Researcher: A loop tryptophan juts into the binding site of our target, a bacterial YdhG-like domain-containing protein. I want to compare variants of an 85-residue minibinder against it.

The target sequence is: MWICPRCGREFKRTDQGHYCGKAPKTVLEYIDTQPIETHSHLKEMMNAIKNSVPCANECILWSMPYYEKEGKSISFSACKKHISFYVGVETIEKFALELKGFVTKKNAIYLPYDKALPTELIENIVKWCLS

The starting binder is: GFDLREFGANAHLAQQLVDIIEYFKENGLAEFFPREVEMAEGLIEDMIEEVRDDPDSWDGDPEYIRRVAKEKAEYRDRSIEKVRQ

A model of the two together, with the target as the first chain:
């Protein structure tokens, strides 16, 4: 039995994933709900996106950070061992050479917390997706 | 497809995302939100992998279920309004 020290809710598992407090309405609130060890990577991800396309609309969709501009969109989520960067099927094809060192899925790039974020690559992908 | 019921209660949240994707496809809405449908499908796949790797990682948190249900309703309302325009 575990009581979350942040919200006081009781769970069966220590560090049980849960919705801690009220629903996050901003990306910064979303990051605050994640394990502390992930915050540096999550903030770097947020900043890379914002620095790349400052005019993109930033909000929460599907309970995760979402960025939209003129009908084009990207998002990311905090998974246990990595960020999942959802960029679309066409983006995976476009950047296939640059992505050879990464785990990719149909429409997502995995960015592990135990490695430095490839900030320049992320910025190039964001600019391509949202331009 | 895949059957999220095999992954227990924690997969229930992923099933709600599957339901809204099916609603979009059945009602001709998916063509207006193709990227968002892809995002939801990617998130579902990641949730399935996490449950498979650690079956106890998702406890049935009532607040998370309620939040997903609320987002499903709000997304549907916005989609209906956009199509009417």

Modeller: That tryptophan is target W62. All structures and outcomes here are computed rather than measured, with each substitution's effect inferred from how a prediction rates the interface. Every step alters the best design so far and is compared with it.

Researcher: In the binder's second helix, A40 rests against target W62. What does A40M do?

Modeller: Predicted affinity is about the same, so A40 stays. The methionine also lies against W62, but the binder shifts, bringing its L13 onto the tryptophan while its E36 loses a backbone hydrogen bond there. The gain and loss may cancel.

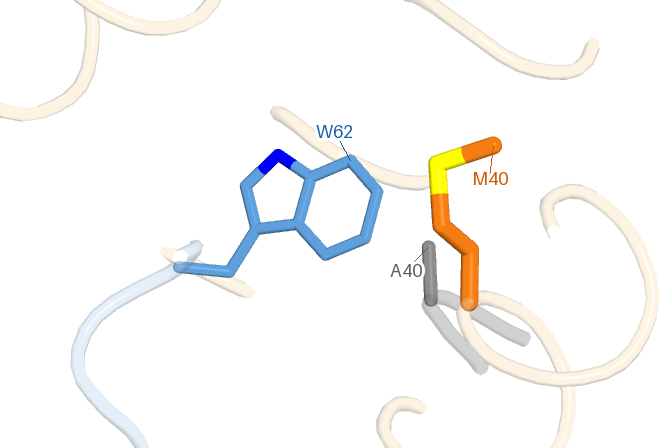
A40M beside target W62, with the old side chain gray, the new one orange and target residues blue. Dashes in these pictures mark polar contacts in a single prediction; only those that persist from model to model count as bonds in the text.

Researcher: Binder E38, in the same helix, sits near the like-charged target E90, and its backbone hydrogen-bonds to target N107. What about E38H?

Modeller: It is predicted to impair binding and is dropped. The variant cannot be placed reliably on the target, so there are no contacts to explain why removing an apparent repulsion fails to help.

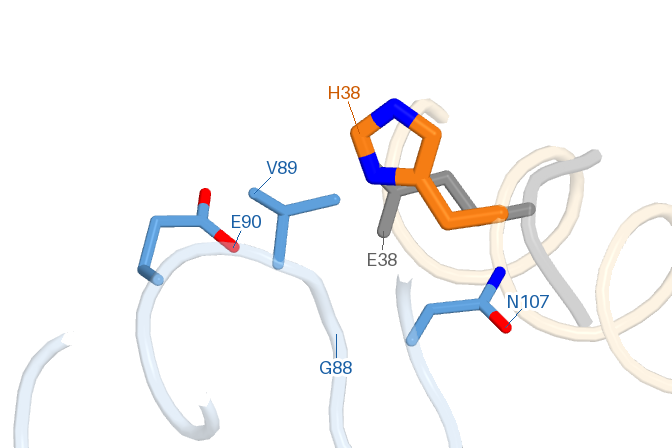
E38H with target G88, V89, E90 and N107.

Researcher: D59, in the loop after that helix, only grazes target K12 and Q16. How does D59F fare?

Modeller: It is predicted to stabilize the complex greatly and is carried forward. The ring settles against target C79, probably giving a little-used position a useful nonpolar contact. Binder E38 also gains packing and a hydrogen bond to the backbone of target V89, and binder D56 a salt bridge to target R13, though some contacts with target W62 and Y66 go.

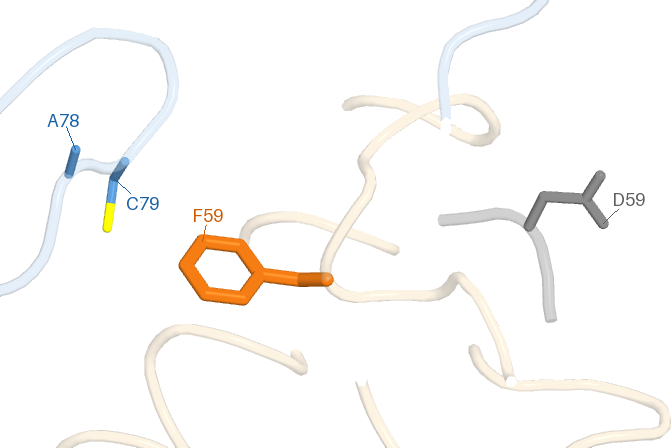
D59F near target A78 and C79, with the old binder laid onto the new pose.

Researcher: Besides pairing with target R13, binder loop residue D56 touches target Q16. What happens with D56Y?

Modeller: Predicted binding hardly changes, and D56 remains. Tyrosine lies against both target residues, so packing may make up for the lost charge pair, as may a new salt bridge from binder D54 to R13.

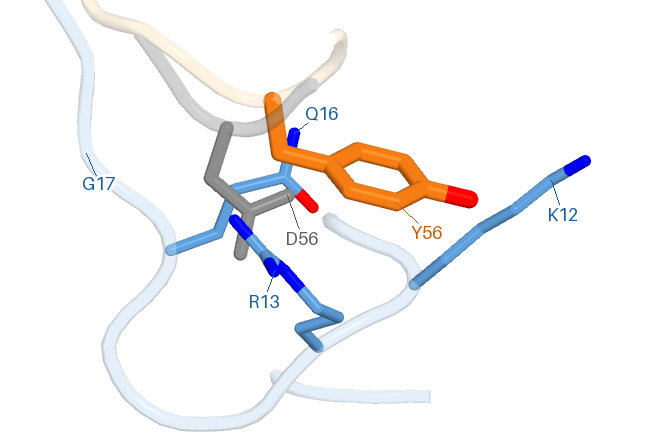
D56Y with target K12, R13, Q16 and G17.

Researcher: E63, in the binder's third helix, just brushes target R9. And E63D?

Modeller: The variant is expected to bind about equally well and is not kept. Aspartate packs against R9 and forms a salt bridge, but that pairing may barely repay the cost of displacing water.

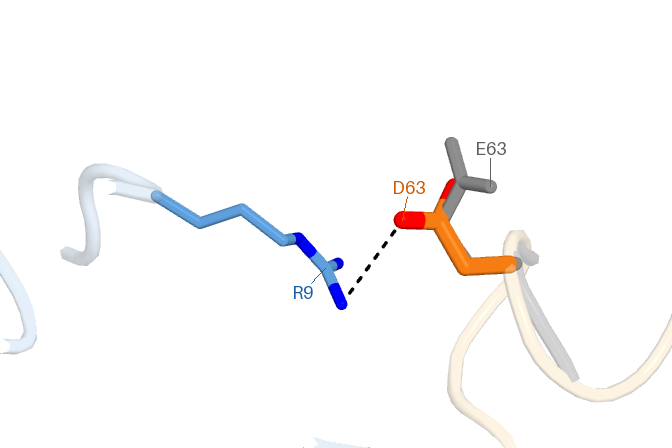
E63D beside target R9.

Researcher: Back in the second helix, D46 touches target C79, Y86 and Y110 and hydrogen-bonds to S84 and both tyrosines. What does D46R do?

Modeller: It is predicted to destabilize the complex severely, so D46 stays. Arginine touches Y86 and hydrogen-bonds to target S75, but the original network disappears, and binder E36 and E38 lose hydrogen bonds too. A compact carboxylate probably suits this cluster of hydroxyls much better than a long cation.

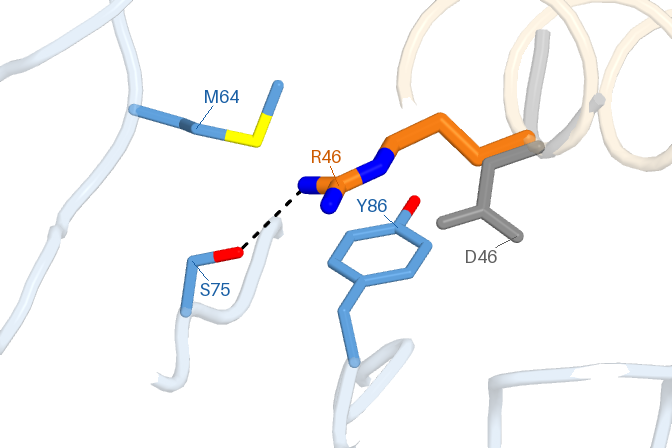
D46R with target M64, S75 and Y86, the old binder laid onto the new pose.

Researcher: Binder loop residue D54 makes a salt bridge with target K80. What about D54R?

Modeller: Predicted affinity is far lower, and the substitution is discarded. The binder shifts, with arginine touching target C79 and hydrogen-bonding to the backbone of target A78. The salt bridge to K80 goes, as does binder D56's to target R13, suggesting that this basic region favors an acidic partner.

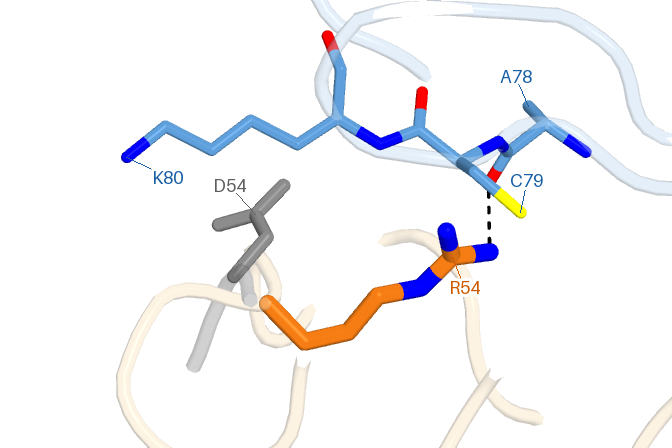
D54R with target A78, C79 and K80, the old binder laid onto the new pose.

Researcher: E6P/W58K changes two binder loop positions. E6 has no consistent target contact, while W58 rests on target H18, Y19 and Q34. What is the result?

Modeller: The pair is predicted to improve binding, and both are carried forward. P6 still makes no lasting contact. K58 lies along target G17 and H18 and hydrogen-bonds to Q34 and the A78 backbone, while binder R35 gains a salt bridge with target E90. Lysine may suit these polar groups, and proline may stiffen its loop, but their contributions cannot be separated.

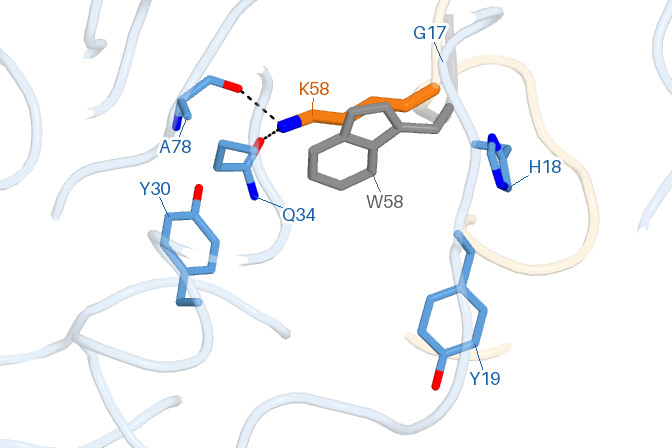
W58K among target G17, H18, Y19, Q34 and A78.

Researcher: M39, in the second helix, nestles against target Y66, S73, I74 and S75. How does M39L compare?

Modeller: It is expected to be a weaker binder, so M39 stays. Leucine keeps Y66 and I74 and reaches target Y86, but leaves both serines, and binder R35 and E36 lose contacts. Flexible, unbranched methionine probably follows this sheet surface better.

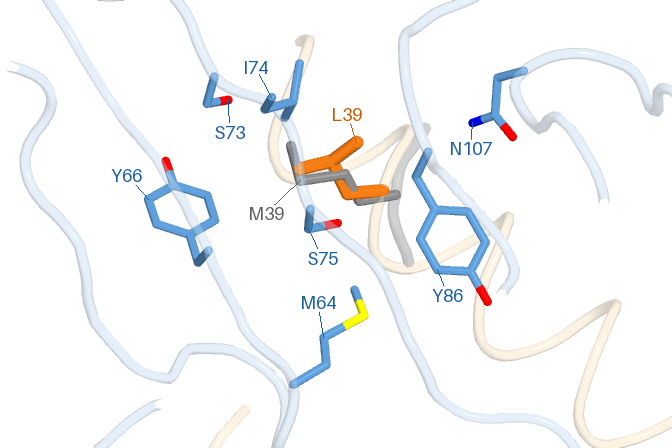
M39L with target Y66, S73, I74, S75 and Y86.

Researcher: Binder E38 now touches target V89 and N107, hydrogen-bonding to the V89 backbone and, through its own backbone, to N107. What does E38F do?

Modeller: Predicted affinity is lower, and glutamate is retained. The ring meets target Y86, V87, G88 and N107, but both hydrogen bonds vanish and binder R35 loses its hold on V87 and G88. Given the histidine result, rings may fit here less well than a flexible hydrogen-bond acceptor.

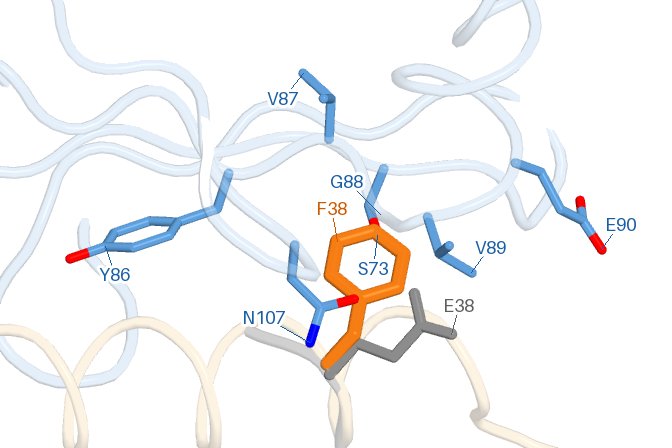
E38F with target Y86, V87, G88, V89 and N107.

Researcher: In the binder's third helix, K72 leans on target W62. What about K72F?

Modeller: It is predicted to stabilize the complex and joins the best design so far. Phenylalanine contacts the same tryptophan, although binder E71 loses a hydrogen bond to the W62 backbone. An aromatic ring is plausibly a better partner for the indole here than a mobile, charged chain.

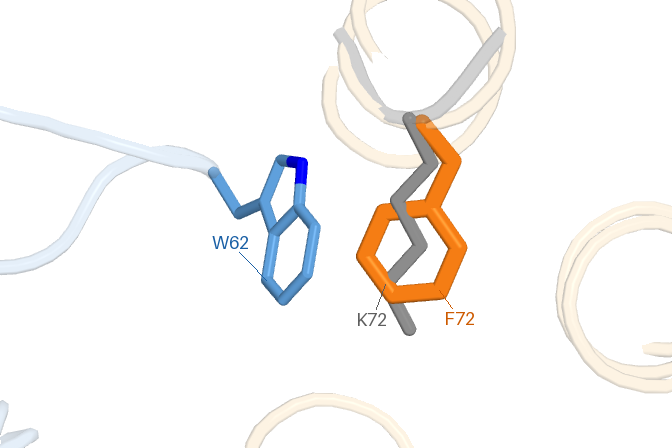
K72F beside target W62.

Researcher: E36, in the second helix, hydrogen-bonds to target Y66 and S73. How does E36I fare?

Modeller: It is predicted to impair binding, so E36 stays. Isoleucine packs against target W62 and Y66, but its side chain cannot accept hydrogen bonds. The added nonpolar contact apparently does not replace them.

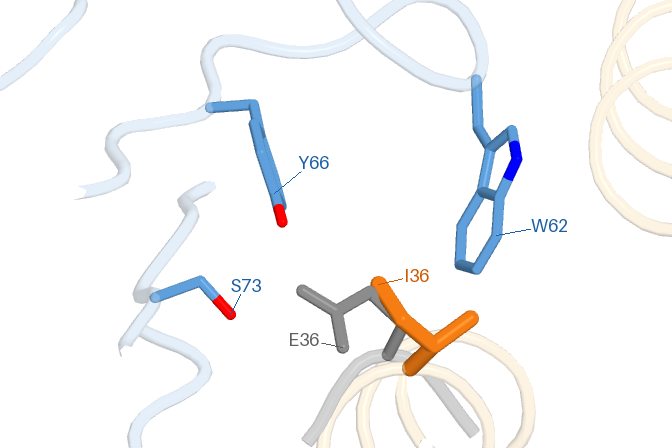
E36I with target W62, Y66 and S73.

Researcher: Y75, in the third helix, lies against target L61 and W62. What happens with Y75A?

Modeller: Predicted affinity is essentially unchanged, and Y75 remains. Alanine leaves L61 but still touches W62, which binder F24 now also reaches. The tyrosine ring seems dispensable, perhaps because other packing compensates.

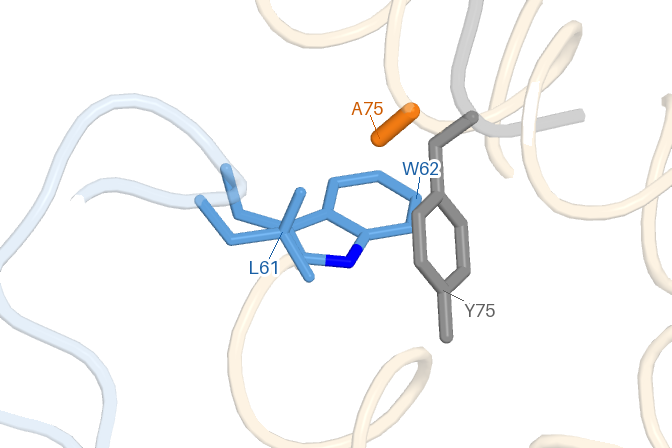
Y75A with target L61 and W62.

Researcher: In that helix, binder E63 touches target R9, while binder R67 rests on target Y19 and A23 and hydrogen-bonds to target Y19 and S63. And E63Q/R67A?

Modeller: The complex is predicted to be about as stable, so neither is adopted. Q63 touches R9 and Y19, and A67 retains packing with Y19. The arginine's hydrogen bonds may add little, though the two substitutions could offset each other.

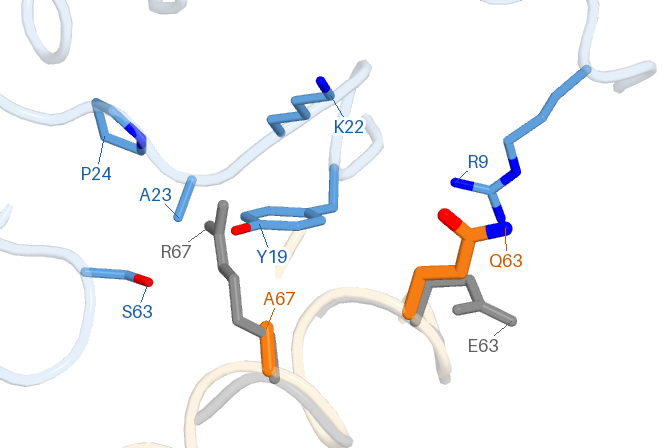
E63Q/R67A with target R9, Y19, A23 and S63.

Researcher: R35, in the second helix, hydrogen-bonds to the backbones of target S73 and V87, touches V87 and G88, and pairs with target E90. What does R35K do?

Modeller: Predicted binding holds level, and R35 stays. Lysine keeps only the E90 salt bridge, which suggests that positive charge may be enough here.

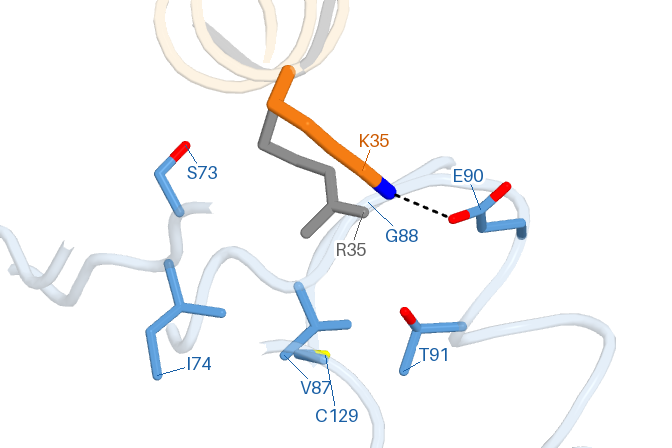
R35K with target S73, V87, G88 and E90.

Researcher: Binder G42, further along that helix, scarcely reaches target Y86 and N107. What about G42F?

Modeller: It is expected to be a much weaker binder and is rejected. The ring contacts target Y86, K105, N107 and A108, but binder E38 loses target V89, and binder E49 loses its salt bridge with K105. Glycine probably lets the helix sit close enough for those neighbors to engage.

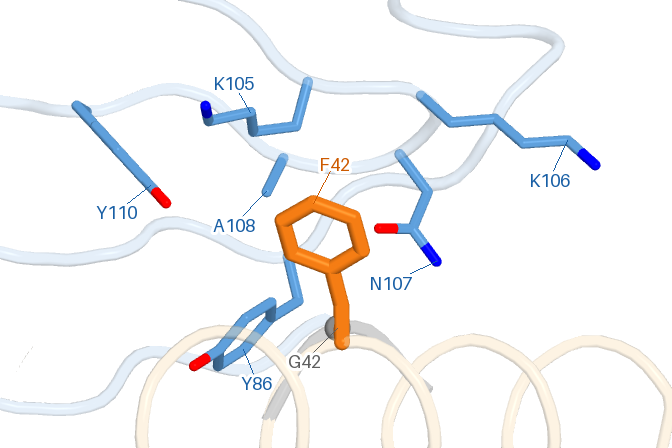
G42F with target Y86, K105, N107 and A108.

Researcher: Binder loop residue D56 still touches target R13 and Q16, with a salt bridge to R13. How does D56E compare?

Modeller: Predicted affinity is similar, so D56 is kept. Glutamate reproduces those contacts, and the loop seems to accommodate the extra length.

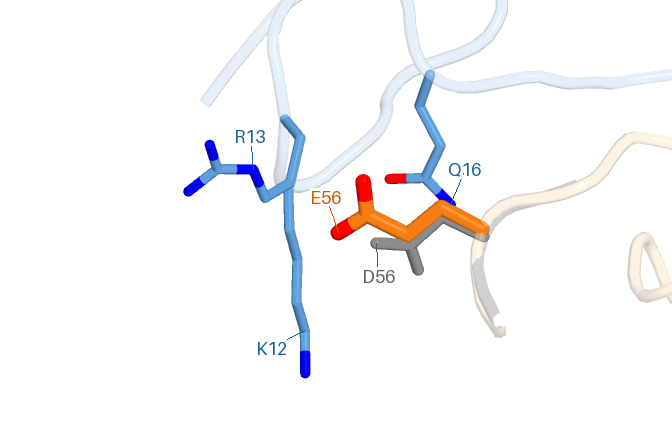
D56E with target K12, R13 and Q16.

Researcher: And D46H, where the second helix's aspartate touches target C79 and hydrogen-bonds to target S84, Y86 and Y110?

Modeller: It is predicted to impair binding sharply, and D46 stays. Histidine keeps the C79 contact and the Y86 hydrogen bond but loses S84 and Y110. Like arginine, it apparently cannot engage the hydroxyls together as the carboxylate does.

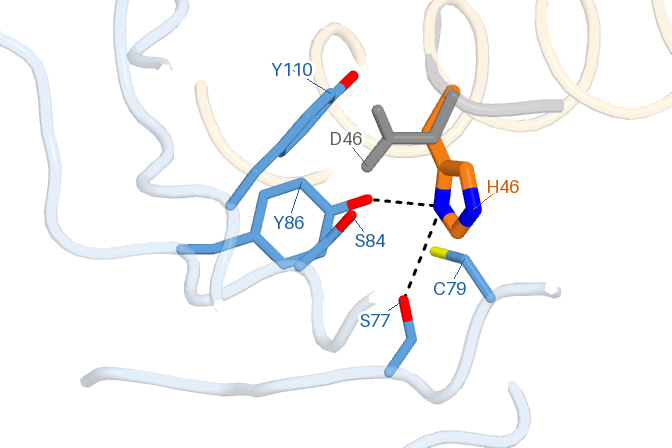
D46H with target C79, S84, Y86 and Y110.

Researcher: Which design ranks highest overall?

Modeller: The one carrying E6P/W58K/D59F/K72F. Its interface is modelled with confidence, and its predicted affinity is far higher than the starting binder's.

Its sequence is: GFDLRPFGANAHLAQQLVDIIEYFKENGLAEFFPREVEMAEGLIEDMIEEVRDDPDSKFGDPEYIRRVAKEFAEYRDRSIEKVRQ

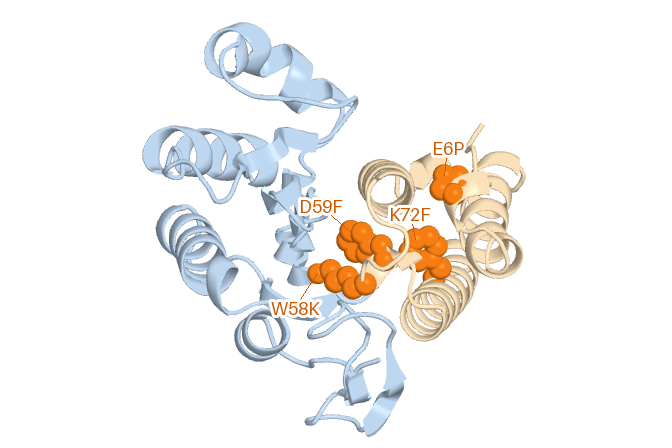
The final complex, with the target pale blue, the binder pale orange and side chains that differ from the start as orange spheres.

Researcher: So what does this target want from a binder?

Modeller: The predictions favor a second helix lying close along the target's sheet, with aspartate at binder position 46 for the hydroxyl cluster, glycine at 42, methionine at 39 and hydrogen-bonding glutamates at 36 and 38. In the following loop, they favor phenylalanine at 59 against target C79 and an acid at 54 facing target K80. Lysine at 58 is supported only together with proline at 6. Target W62 is better served by phenylalanine than lysine at binder position 72.

Binder positions 35, 40, 56, 63 and 75 tolerate the substitutions described, as does 67 alongside a change at 63. The predictions argue against reversing the charge at 46 or 54, putting histidine at 46, crowding 42, branching at 39, or trading the glutamates at 36 and 38 for nonpolar packing.